YwgB is a putative helix-turn-helix transcriptional regulator from Bacillus subtilis. The site considered here is a patch of helices, loops and short strands that mixes nonpolar side chains with charged ones, and the binder is a nanobody.

The target sequence is: MKMKSGMEQAVSVLLLLSRLPVQASLTSEAISQRLRVSPSYLKKLMRTLVQAGLAESLPGTKGGFTLTKPLADITLYDVYQAVEGRGSMYQGKGLLQSVFEGESHCVLETVMAEIEDKWSNLMREESLQHVMDRVGELYDLEKIDDWVIKQVKGQL

The starting nanobody is: QLQLVESGGGLVQAGGSLRLSCTASGSTYSMGWFRQGPGKEREFVAVIMGGGGSTYYVDSVKGRFTISRDNAKNTLYLQMNSLKSEDTAVYYCAAARYAGSRNSYWGKGTRVTVSS

Structure prediction before any mutation:
Amino acid sequence: MKMKSGMEQAVSVLLLLSRLPVQASLTSEAISQRLRVSPSYLKKLMRTLVQAGLAESLPGTKGGFTLTKPLADITLYDVYQAVEGRGSMYQGKGLLQSVFEGESHCVLETVMAEIEDKWSNLMREESLQHVMDRVGELYDLEKIDDWVIKQVKGQL
Amino acid sequence: QLQLVESGGGLVQAGGSLRLSCTASGSTYSMGWFRQGPGKEREFVAVIMGGGGSTYYVDSVKGRFTISRDNAKNTLYLQMNSLKSEDTAVYYCAAARYAGSRNSYWGKGTRVTVSS
Repeated sequence: MKMKSGMEQAVSVLLLLSRLPVQASLTSEAISQRLRVSPSYLKKLMRTLVQAGLAESLPGTKGGFTLTKPLADITLYDVYQAVEGRGSMYQGKGLLQSVFEGESHCVLETVMAEIEDKWSNLMREESLQHVMDRVGELYDLEKIDDWVIKQVKGQL
Repeated sequence: QLQLVESGGGLVQAGGSLRLSCTASGSTYSMGWFRQGPGKEREFVAVIMGGGGSTYYVDSVKGRFTISRDNAKNTLYLQMNSLKSEDTAVYYCAAARYAGSRNSYWGKGTRVTVSS
């Protein structure tokens, strides 16, 4: 199983938004600069997160983004579904059924569905708060908080 | 839902000190002080973040004001020293319930008057 770079970028954005002080939001320009991605790509990513209900956009010339809920209420599975979509990992063509002239259900599809279910359940157990706690153990959060404050100082 | 009640405002002479308090009805993540002087727009004074409690101040109060909190009492403080007439304002407490929240909650304010 390989997660695409969009998953890591989405998690990073949501963790970044969690560092906002009261009365503040981050613009797409600030976020794209911090993540070092193109503004057009970041706008698509933010649209995805807004459509999934993980972030919200504030209107106006000072528009920006905030979280819609606490990190504790956002799982890795929620982010995965927002970014990677809801498609099954396995889409059988019925080859086993054809080869062995069997019944209509696909054995390999059933086995792969069980594996996908277990994998999904593991991701549902991991909150972004747990991820943020691990980040705080490894990195200096004061640096990111200082950067965030500099971005939003005029809004305060 | 979340209610904030400020206290500790009053009349003080320039150069004096005053301590403001703000009690929240429940847990908060970040909290801050804002003020509105006569005929002015509301301006940022200080913020304290949740967790480890990083603090940030507007330049005009840095070194004179100290923001702190007591999480066990859900109470925010602002120690104001070396007060100046320009510090005269209604001081408002603001809070967010969780990190990154759009919604901010506000108290009704407490008046601080600094006489020369």

Residues are numbered sequentially along each chain, not by an antibody scheme. Every structure and every effect on binding below is a prediction model's estimate, presumably sensible but never measured.

## Round 1: M49Y

The binder's M49 rests against P21 in a target loop. What happens when M49Y puts an aromatic ring with a polar tip there?

The variant underperforms the starting design in silico, so methionine stays. Y49 leaves P21 for the target's R19, L20 and D145 and hydrogen-bonds to the R19 backbone. Nearby, the binder's S54 gains a hydrogen bond, while its Y29 and S30 lose theirs. Accommodating the tyrosine hydroxyl may shift the binder unfavorably along the loop.

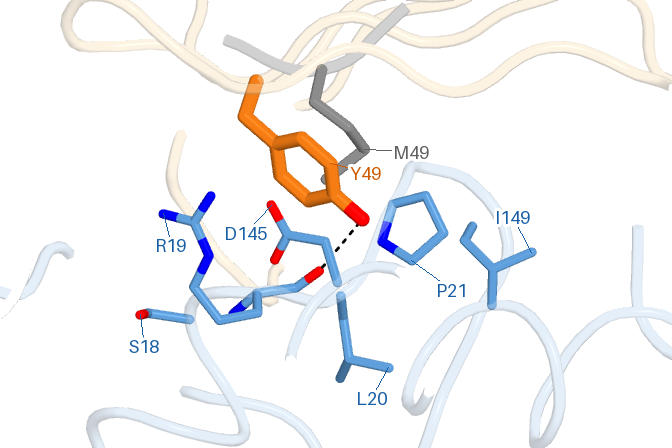
M49Y near target R19, L20, P21 and D145, with the old side chain gray, the new one orange and target residues blue. These views use one predicted model apiece and draw its polar contacts as dashes; a bond that most other predictions lack is treated as absent in the text.

## Round 2: M49T

M49T replaces the same methionine, on target P21, with something shorter. How does threonine fare?

By the model, it is about as likely to bind, and the change is not kept. T49 only grazes target D145, but the binder's S30 now touches P21, which may make up for the lost contact.

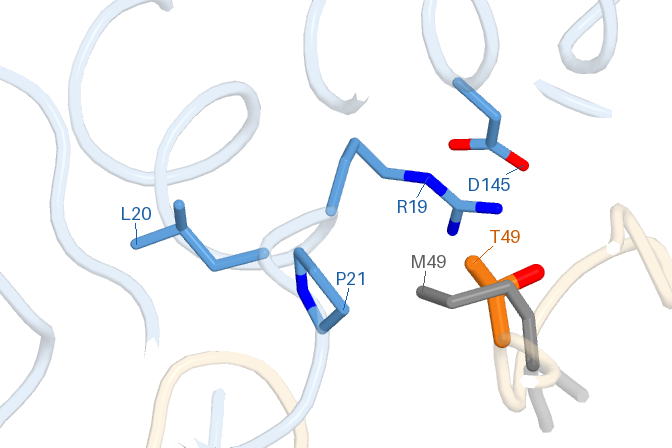
M49T beside target R19, L20, P21 and D145.

## Round 3: A99T

The binder's A99 sits against target S18. Does A99T, adding a hydroxyl and a methyl group, make a difference?

The two designs perform alike in silico, and alanine remains. T99 keeps S18, reaches target L67 and hydrogen-bonds to the backbone of target L17. However, the binder's Y98 loses its bond to the target's K69 backbone, so gains and losses may cancel.

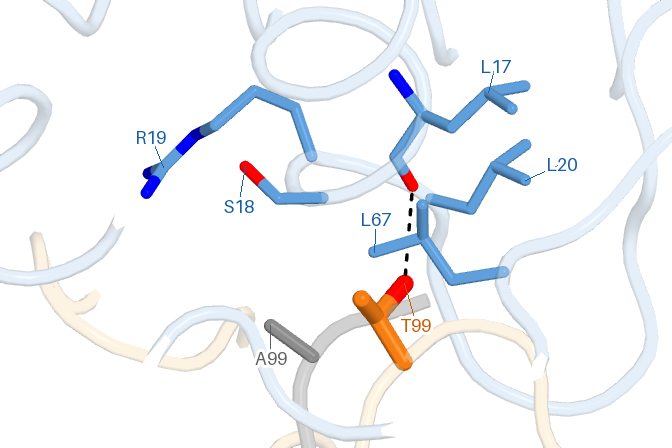
A99T with target L17, S18 and L67.

## Round 4: Y29S

The binder's Y29 forms a hydrogen bond with target R19. What follows when Y29S takes away the ring?

The new design is far more likely to bind, by the model, and becomes the best design so far. S29 makes no lasting contact with the target, so the contacts do not explain the gain. Perhaps the bulky tyrosine costs more to accommodate than its hydrogen bond returns.

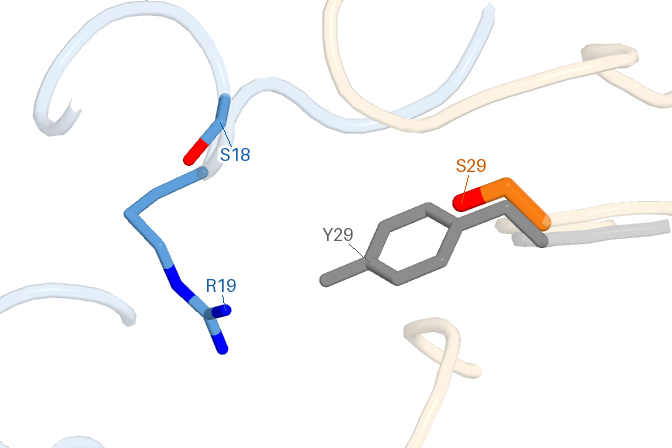
Y29S next to target S18 and R19.

## Round 5: R102T

The binder's R102 lies across the target's strand residues E56, L58 and T66 and forms a salt bridge with E56. How does R102T, short and uncharged, compare?

It is roughly level in silico, and arginine stays. T102 touches the same residues without the salt bridge, which suggests that the charge pair adds little, as is common where water competes for both partners.

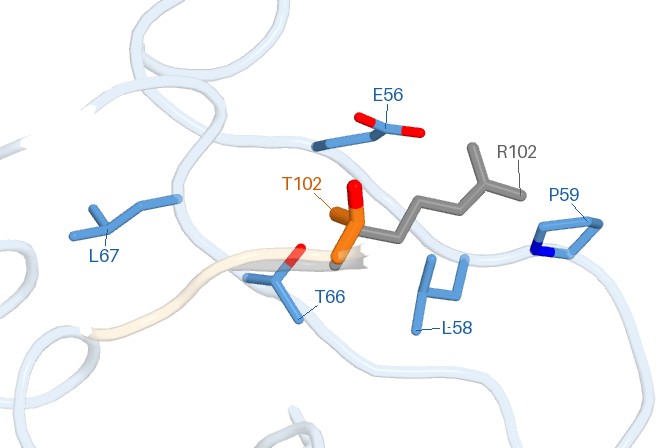
R102T against target E56, L58 and T66.

## Round 6: Y98D

The binder's Y98 lies along target T68, K69 and P70, hydrogen-bonding to the backbone of T68 and K69. What does Y98D do by placing an acid near that lysine?

It makes the design less likely to bind, by the model, and is dropped. D98 touches only P70, and no salt bridge to K69 appears. Aspartate probably lacks the reach and surface to hold this loop as tyrosine does.

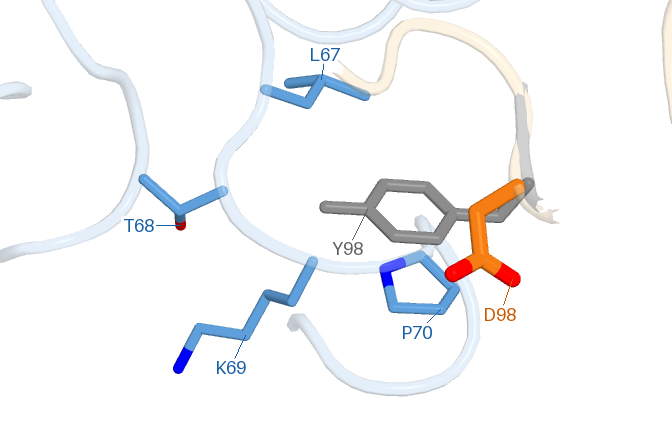
Y98D alongside target T68, K69 and P70.

## Round 7: S104I

The binder's S104 touches target Q23 and hydrogen-bonds to both its side chain and its backbone. How does this spot take the larger, nonpolar side chain of S104I?

In silico the change underperforms, so serine stays. I104 presses against target V22 and Q23 without those hydrogen bonds, and the binder's W106 loses touch with Q23. The likely lesson is that this glutamine needs a polar partner.

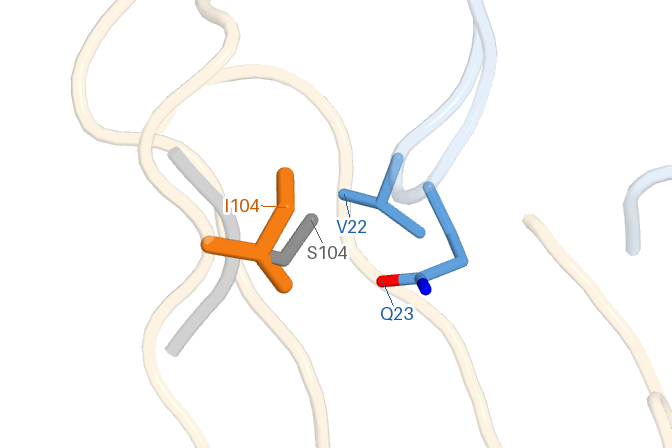
S104I facing target V22 and Q23.

## Round 8: S30D

The binder's S30 touches target P21 and hydrogen-bonds to the V22 backbone. What comes of adding a negative charge with S30D?

Binding becomes less likely, by the model, and the change is set aside. D30 keeps those contacts and also leans on V22, but the binder's F34, A96 and S104 lose packing against target V22 or Q23. A carboxylate is costly to pull out of water, and it may sit poorly beside proline and valine.

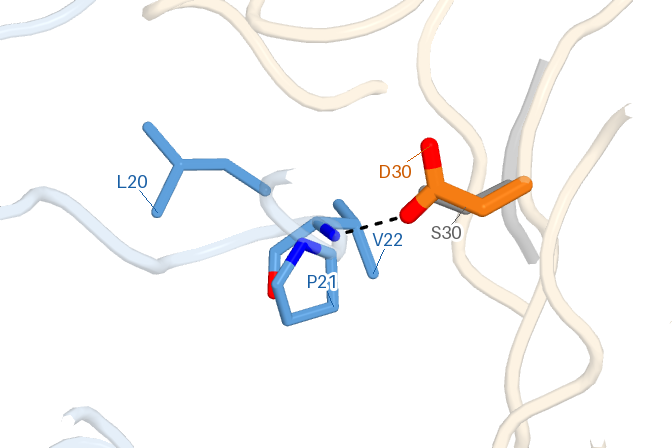
S30D by target L20, P21 and V22.

## Round 9: S54R

The binder's S54 only brushes E142 and D145 on a target helix. What does S54R achieve by offering these acids a positive charge?

The variant about matches the best design so far in silico and is not carried forward. R54 lies against E142 and forms a salt bridge with D145, but it also comes near the target's positive R19. That repulsion, with the loss of the bridge from binder R102 to target E56, may offset the new attraction.

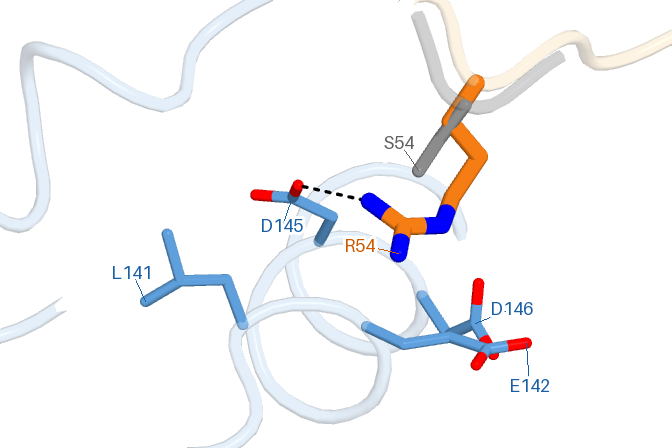
S54R near target L141, E142, D145 and D146.

## Round 10: S104T

The binder's S104 is still hydrogen-bonded to the side chain and backbone of target Q23. How does S104T, which keeps a hydroxyl and adds a methyl group, turn out?

It slightly outperforms serine in silico and joins Y29S in the best design so far. T104 makes the same contacts with Q23, so they do not account for the small gain. Threonine's branching may hold the hydroxyl more steadily, whereas isoleucine offers branching with no hydroxyl at all.

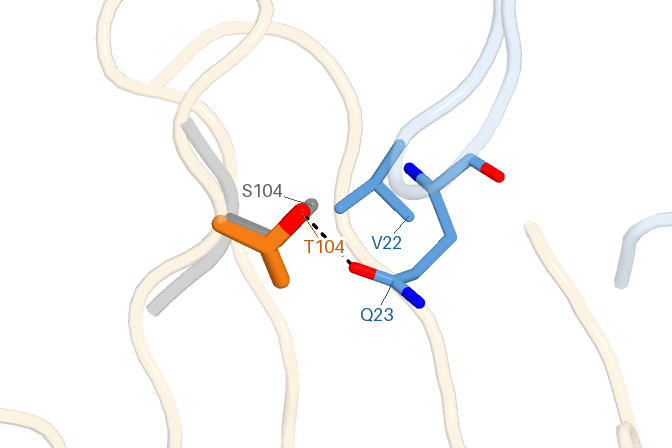
S104T beside target V22 and Q23.

## Round 11: A96E

The binder's A96 is just within reach of target V22. Does the longer, acidic side chain of A96E alter the prediction?

The design is about as likely to bind as before, by the model, and alanine stays. E96 settles against V22, and the binder's R42 gains a hydrogen bond to target Q23 while its T104 loses the bond to that residue's backbone. This looks like an even trade.

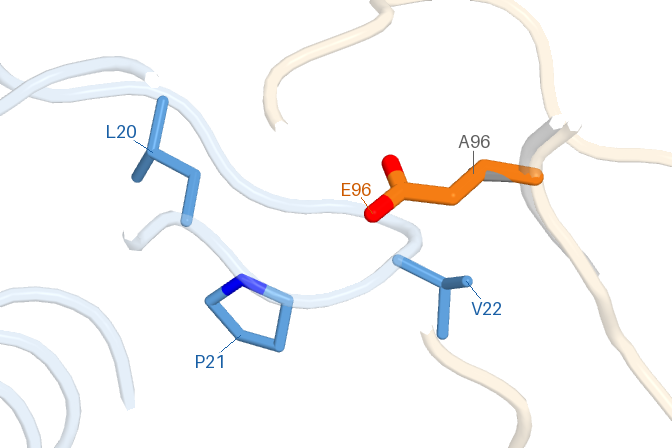
A96E with target L20, P21 and V22.

## Round 12: G100S

The binder's G100 pairs with target L67 through a hydrogen bond between their backbones. What happens when G100S gives it a side chain?

Performance in silico hardly moves, and glycine is retained. S100 hydrogen-bonds to target T66 in place of the backbone pairing, and the binder's M49 gains contact with target D145, V148 and I149. The binder seems to absorb the change by settling into a comparable pose.

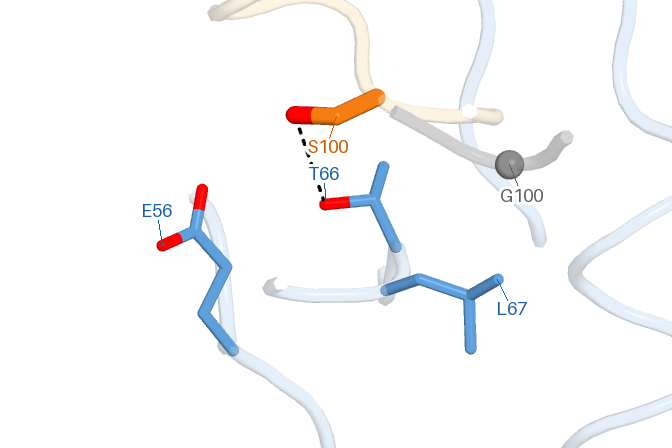
G100S near target E56, T66 and L67, with the old binder laid onto the new pose.

## Round 13: S101T

The binder's S101 makes only glancing contact with target T66 and L67. What does the extra methyl group of S101T bring?

By the model, binding is neither clearly more nor less likely, so serine stays. T101 meets target L67 and K69, but the binder's Y98 loses its hydrogen bonds to the target's T68 and K69 backbone. The two binder residues may be competing for the same loop.

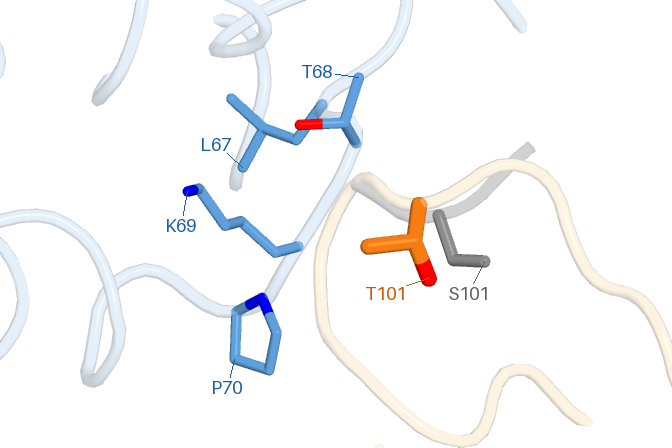
S101T along target L67, T68, K69 and P70.

## Round 14: S54H

The binder's S54 still skims target E142 and D145. How does the polar ring of S54H compare?

The result in silico is close to a tie, and the change is not kept. H54 touches target L141 and E142 and hydrogen-bonds to D145. These added contacts may be too exposed to water to count for much.

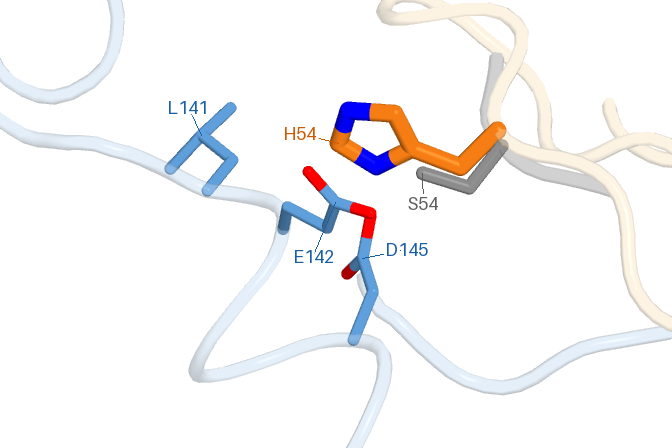
S54H against target L141, E142 and D145.

## Round 15: R102F

The binder's R102 covers target E56, L58 and T66, with its salt bridge to E56. What if R102F puts a nonpolar ring on these strands?

Phenylalanine performs about as well in silico, and arginine remains. F102 keeps L58 and T66 but gives up E56 entirely. Together with R102T, this suggests that the strands accept quite different side chains and do not require a charge.

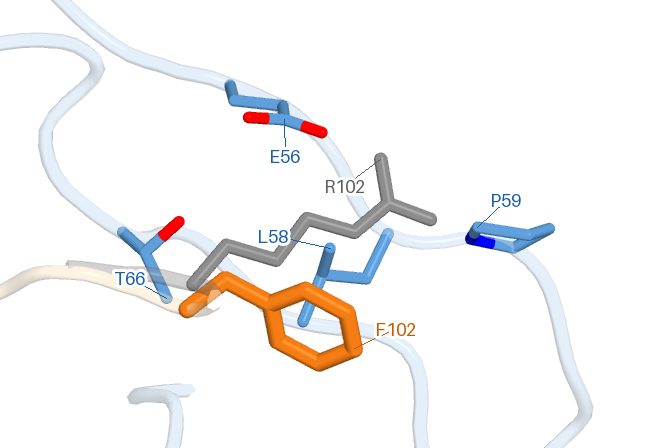
R102F over target E56, L58 and T66.

## Round 16: M49F

In the best design so far, the binder's M49 touches target R19 and P21. How does M49F, a ring without tyrosine's hydroxyl, fare?

The variant is slightly more likely to bind, by the model, and M49F is carried forward with Y29S and S104T. F49 keeps R19 and P21 and reaches D145, V148 and I149 on the target helix. The binder's G50 and S54 gain hydrogen bonds to target R19 and D145 respectively, although its Y56 lets go of target D146.

The ring probably fills the space between loop and helix with no polar tip to satisfy. Tyrosine was tried on the starting design, however, so the hydroxyl is not the only difference between those rounds.

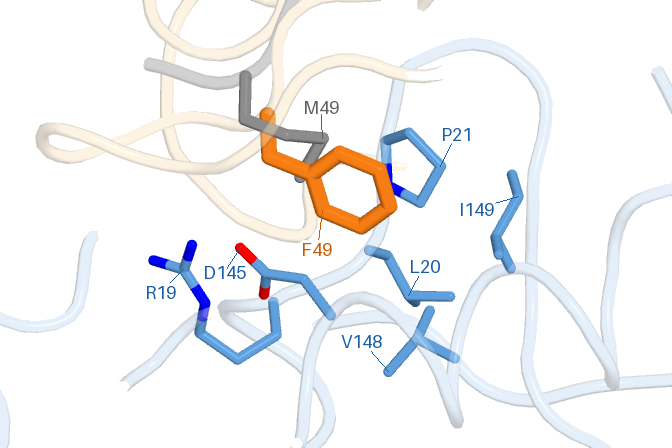
M49F among target R19, P21, D145, V148 and I149.

## Round 17: S54N

The binder's S54 now rests on target D145, hydrogen-bonding to it through both backbone and side chain. What does the amide of S54N do here?

It leaves performance in silico about the same, and serine stays. N54 keeps a hydrogen bond to D145 and adds contact with target E142, but its backbone bond is gone. As with arginine and histidine, another polar residue appears to serve about equally well.

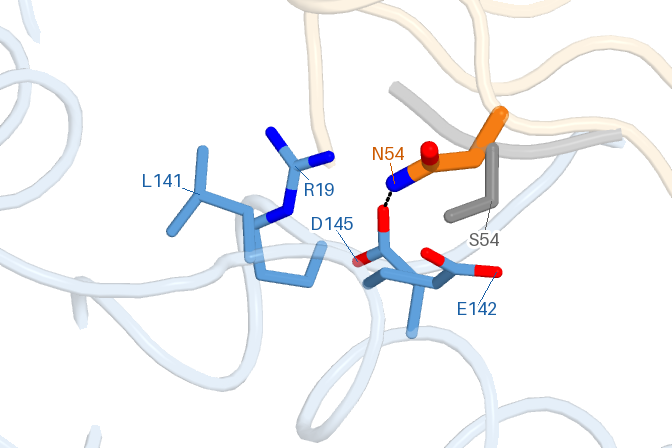
S54N near target R19, E142 and D145.

## Round 18: S101V

The binder's S101 remains at the fringe of target T66 and L67. Does making it nonpolar with S101V matter?

The model finds the variant about equally likely to bind, so it is not adopted. V101 lies against target L67, T68 and K69, while the binder's Y98 again loses its hydrogen bonds to that loop. Like threonine, valine seems to gain its contacts at the tyrosine's expense.

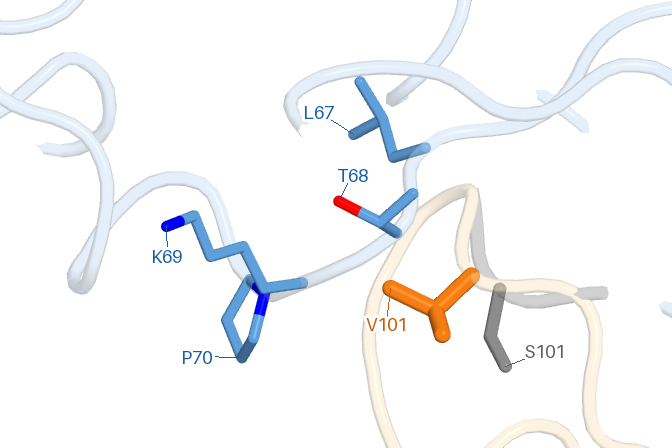
S101V beside target L67, T68, K69 and P70.

## Round 19: S30A

The binder's S30 sits against target P21 and V22 and hydrogen-bonds to the V22 backbone. What happens when S30A removes the hydroxyl?

The designs come out about even in silico, and serine is kept. A30 touches only P21, while the binder's V47 and Y98 pick up contacts with target P21 and L67 respectively. The hydrogen bond appears dispensable, and aspartate's earlier trouble probably lies in its charge or size.

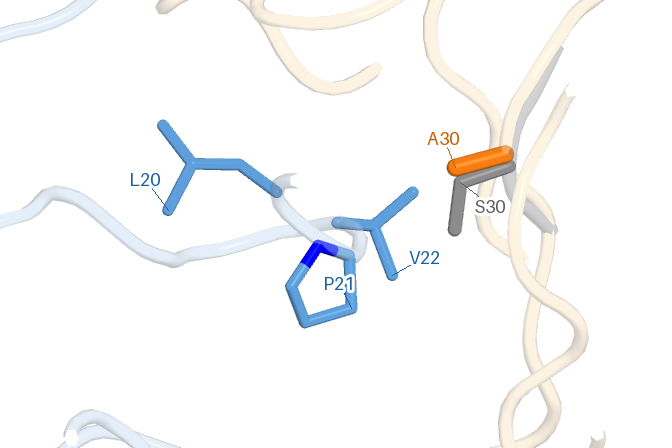
S30A next to target L20, P21 and V22.

## The overall best design

The best design carries Y29S, M49F and S104T. It far outperforms the starting nanobody in silico, and the model is confident in its predicted interface.

Its sequence is: QLQLVESGGGLVQAGGSLRLSCTASGSTSSMGWFRQGPGKEREFVAVIFGGGGSTYYVDSVKGRFTISRDNAKNTLYLQMNSLKSEDTAVYYCAAARYAGSRNTYWGKGTRVTVSS

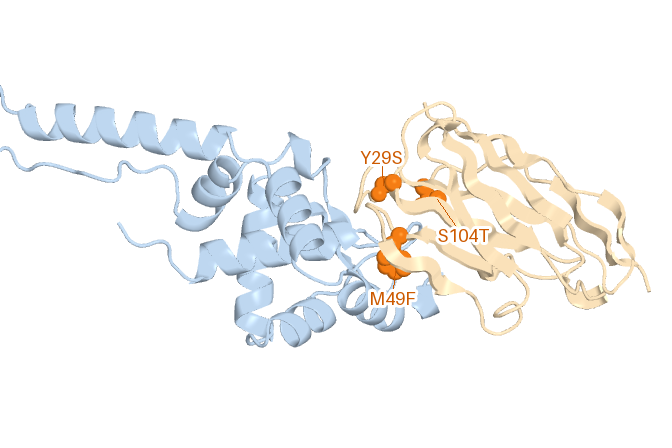
The whole final complex, with the target pale blue, the binder pale orange and the side chains changed by Y29S, M49F and S104T as orange spheres.

What, then, does this target want from a binder? The predictions favor an interface carried by binder positions 49, 98 and 104. At 49, phenylalanine has a slight edge, spanning from the target's R19 and P21 to its helix at V148 and I149. At 98, tyrosine lies along the target's T68 to P70 loop and bonds to its backbone. At 104, a small side chain with a hydroxyl, threonine by a narrow margin, partners target Q23, which the binder's F34 and W106 also touch.

The predictions also favor small residues at binder positions 29 and 30. Serine in place of tyrosine at 29 gives the largest predicted gain despite making no stable contact, and either serine or alanine suits 30. Binder positions 54, 96 and 99 through 102 tolerate the changes tried, but extra contacts there bring no clear predicted benefit.

The choices to avoid, by the model, are tyrosine at 49, aspartate at 30 or 98, and isoleucine at 104. Each appears to mismatch its surroundings, by setting a polar group against nonpolar target surface or by leaving the target's hydrogen-bonding groups without a partner.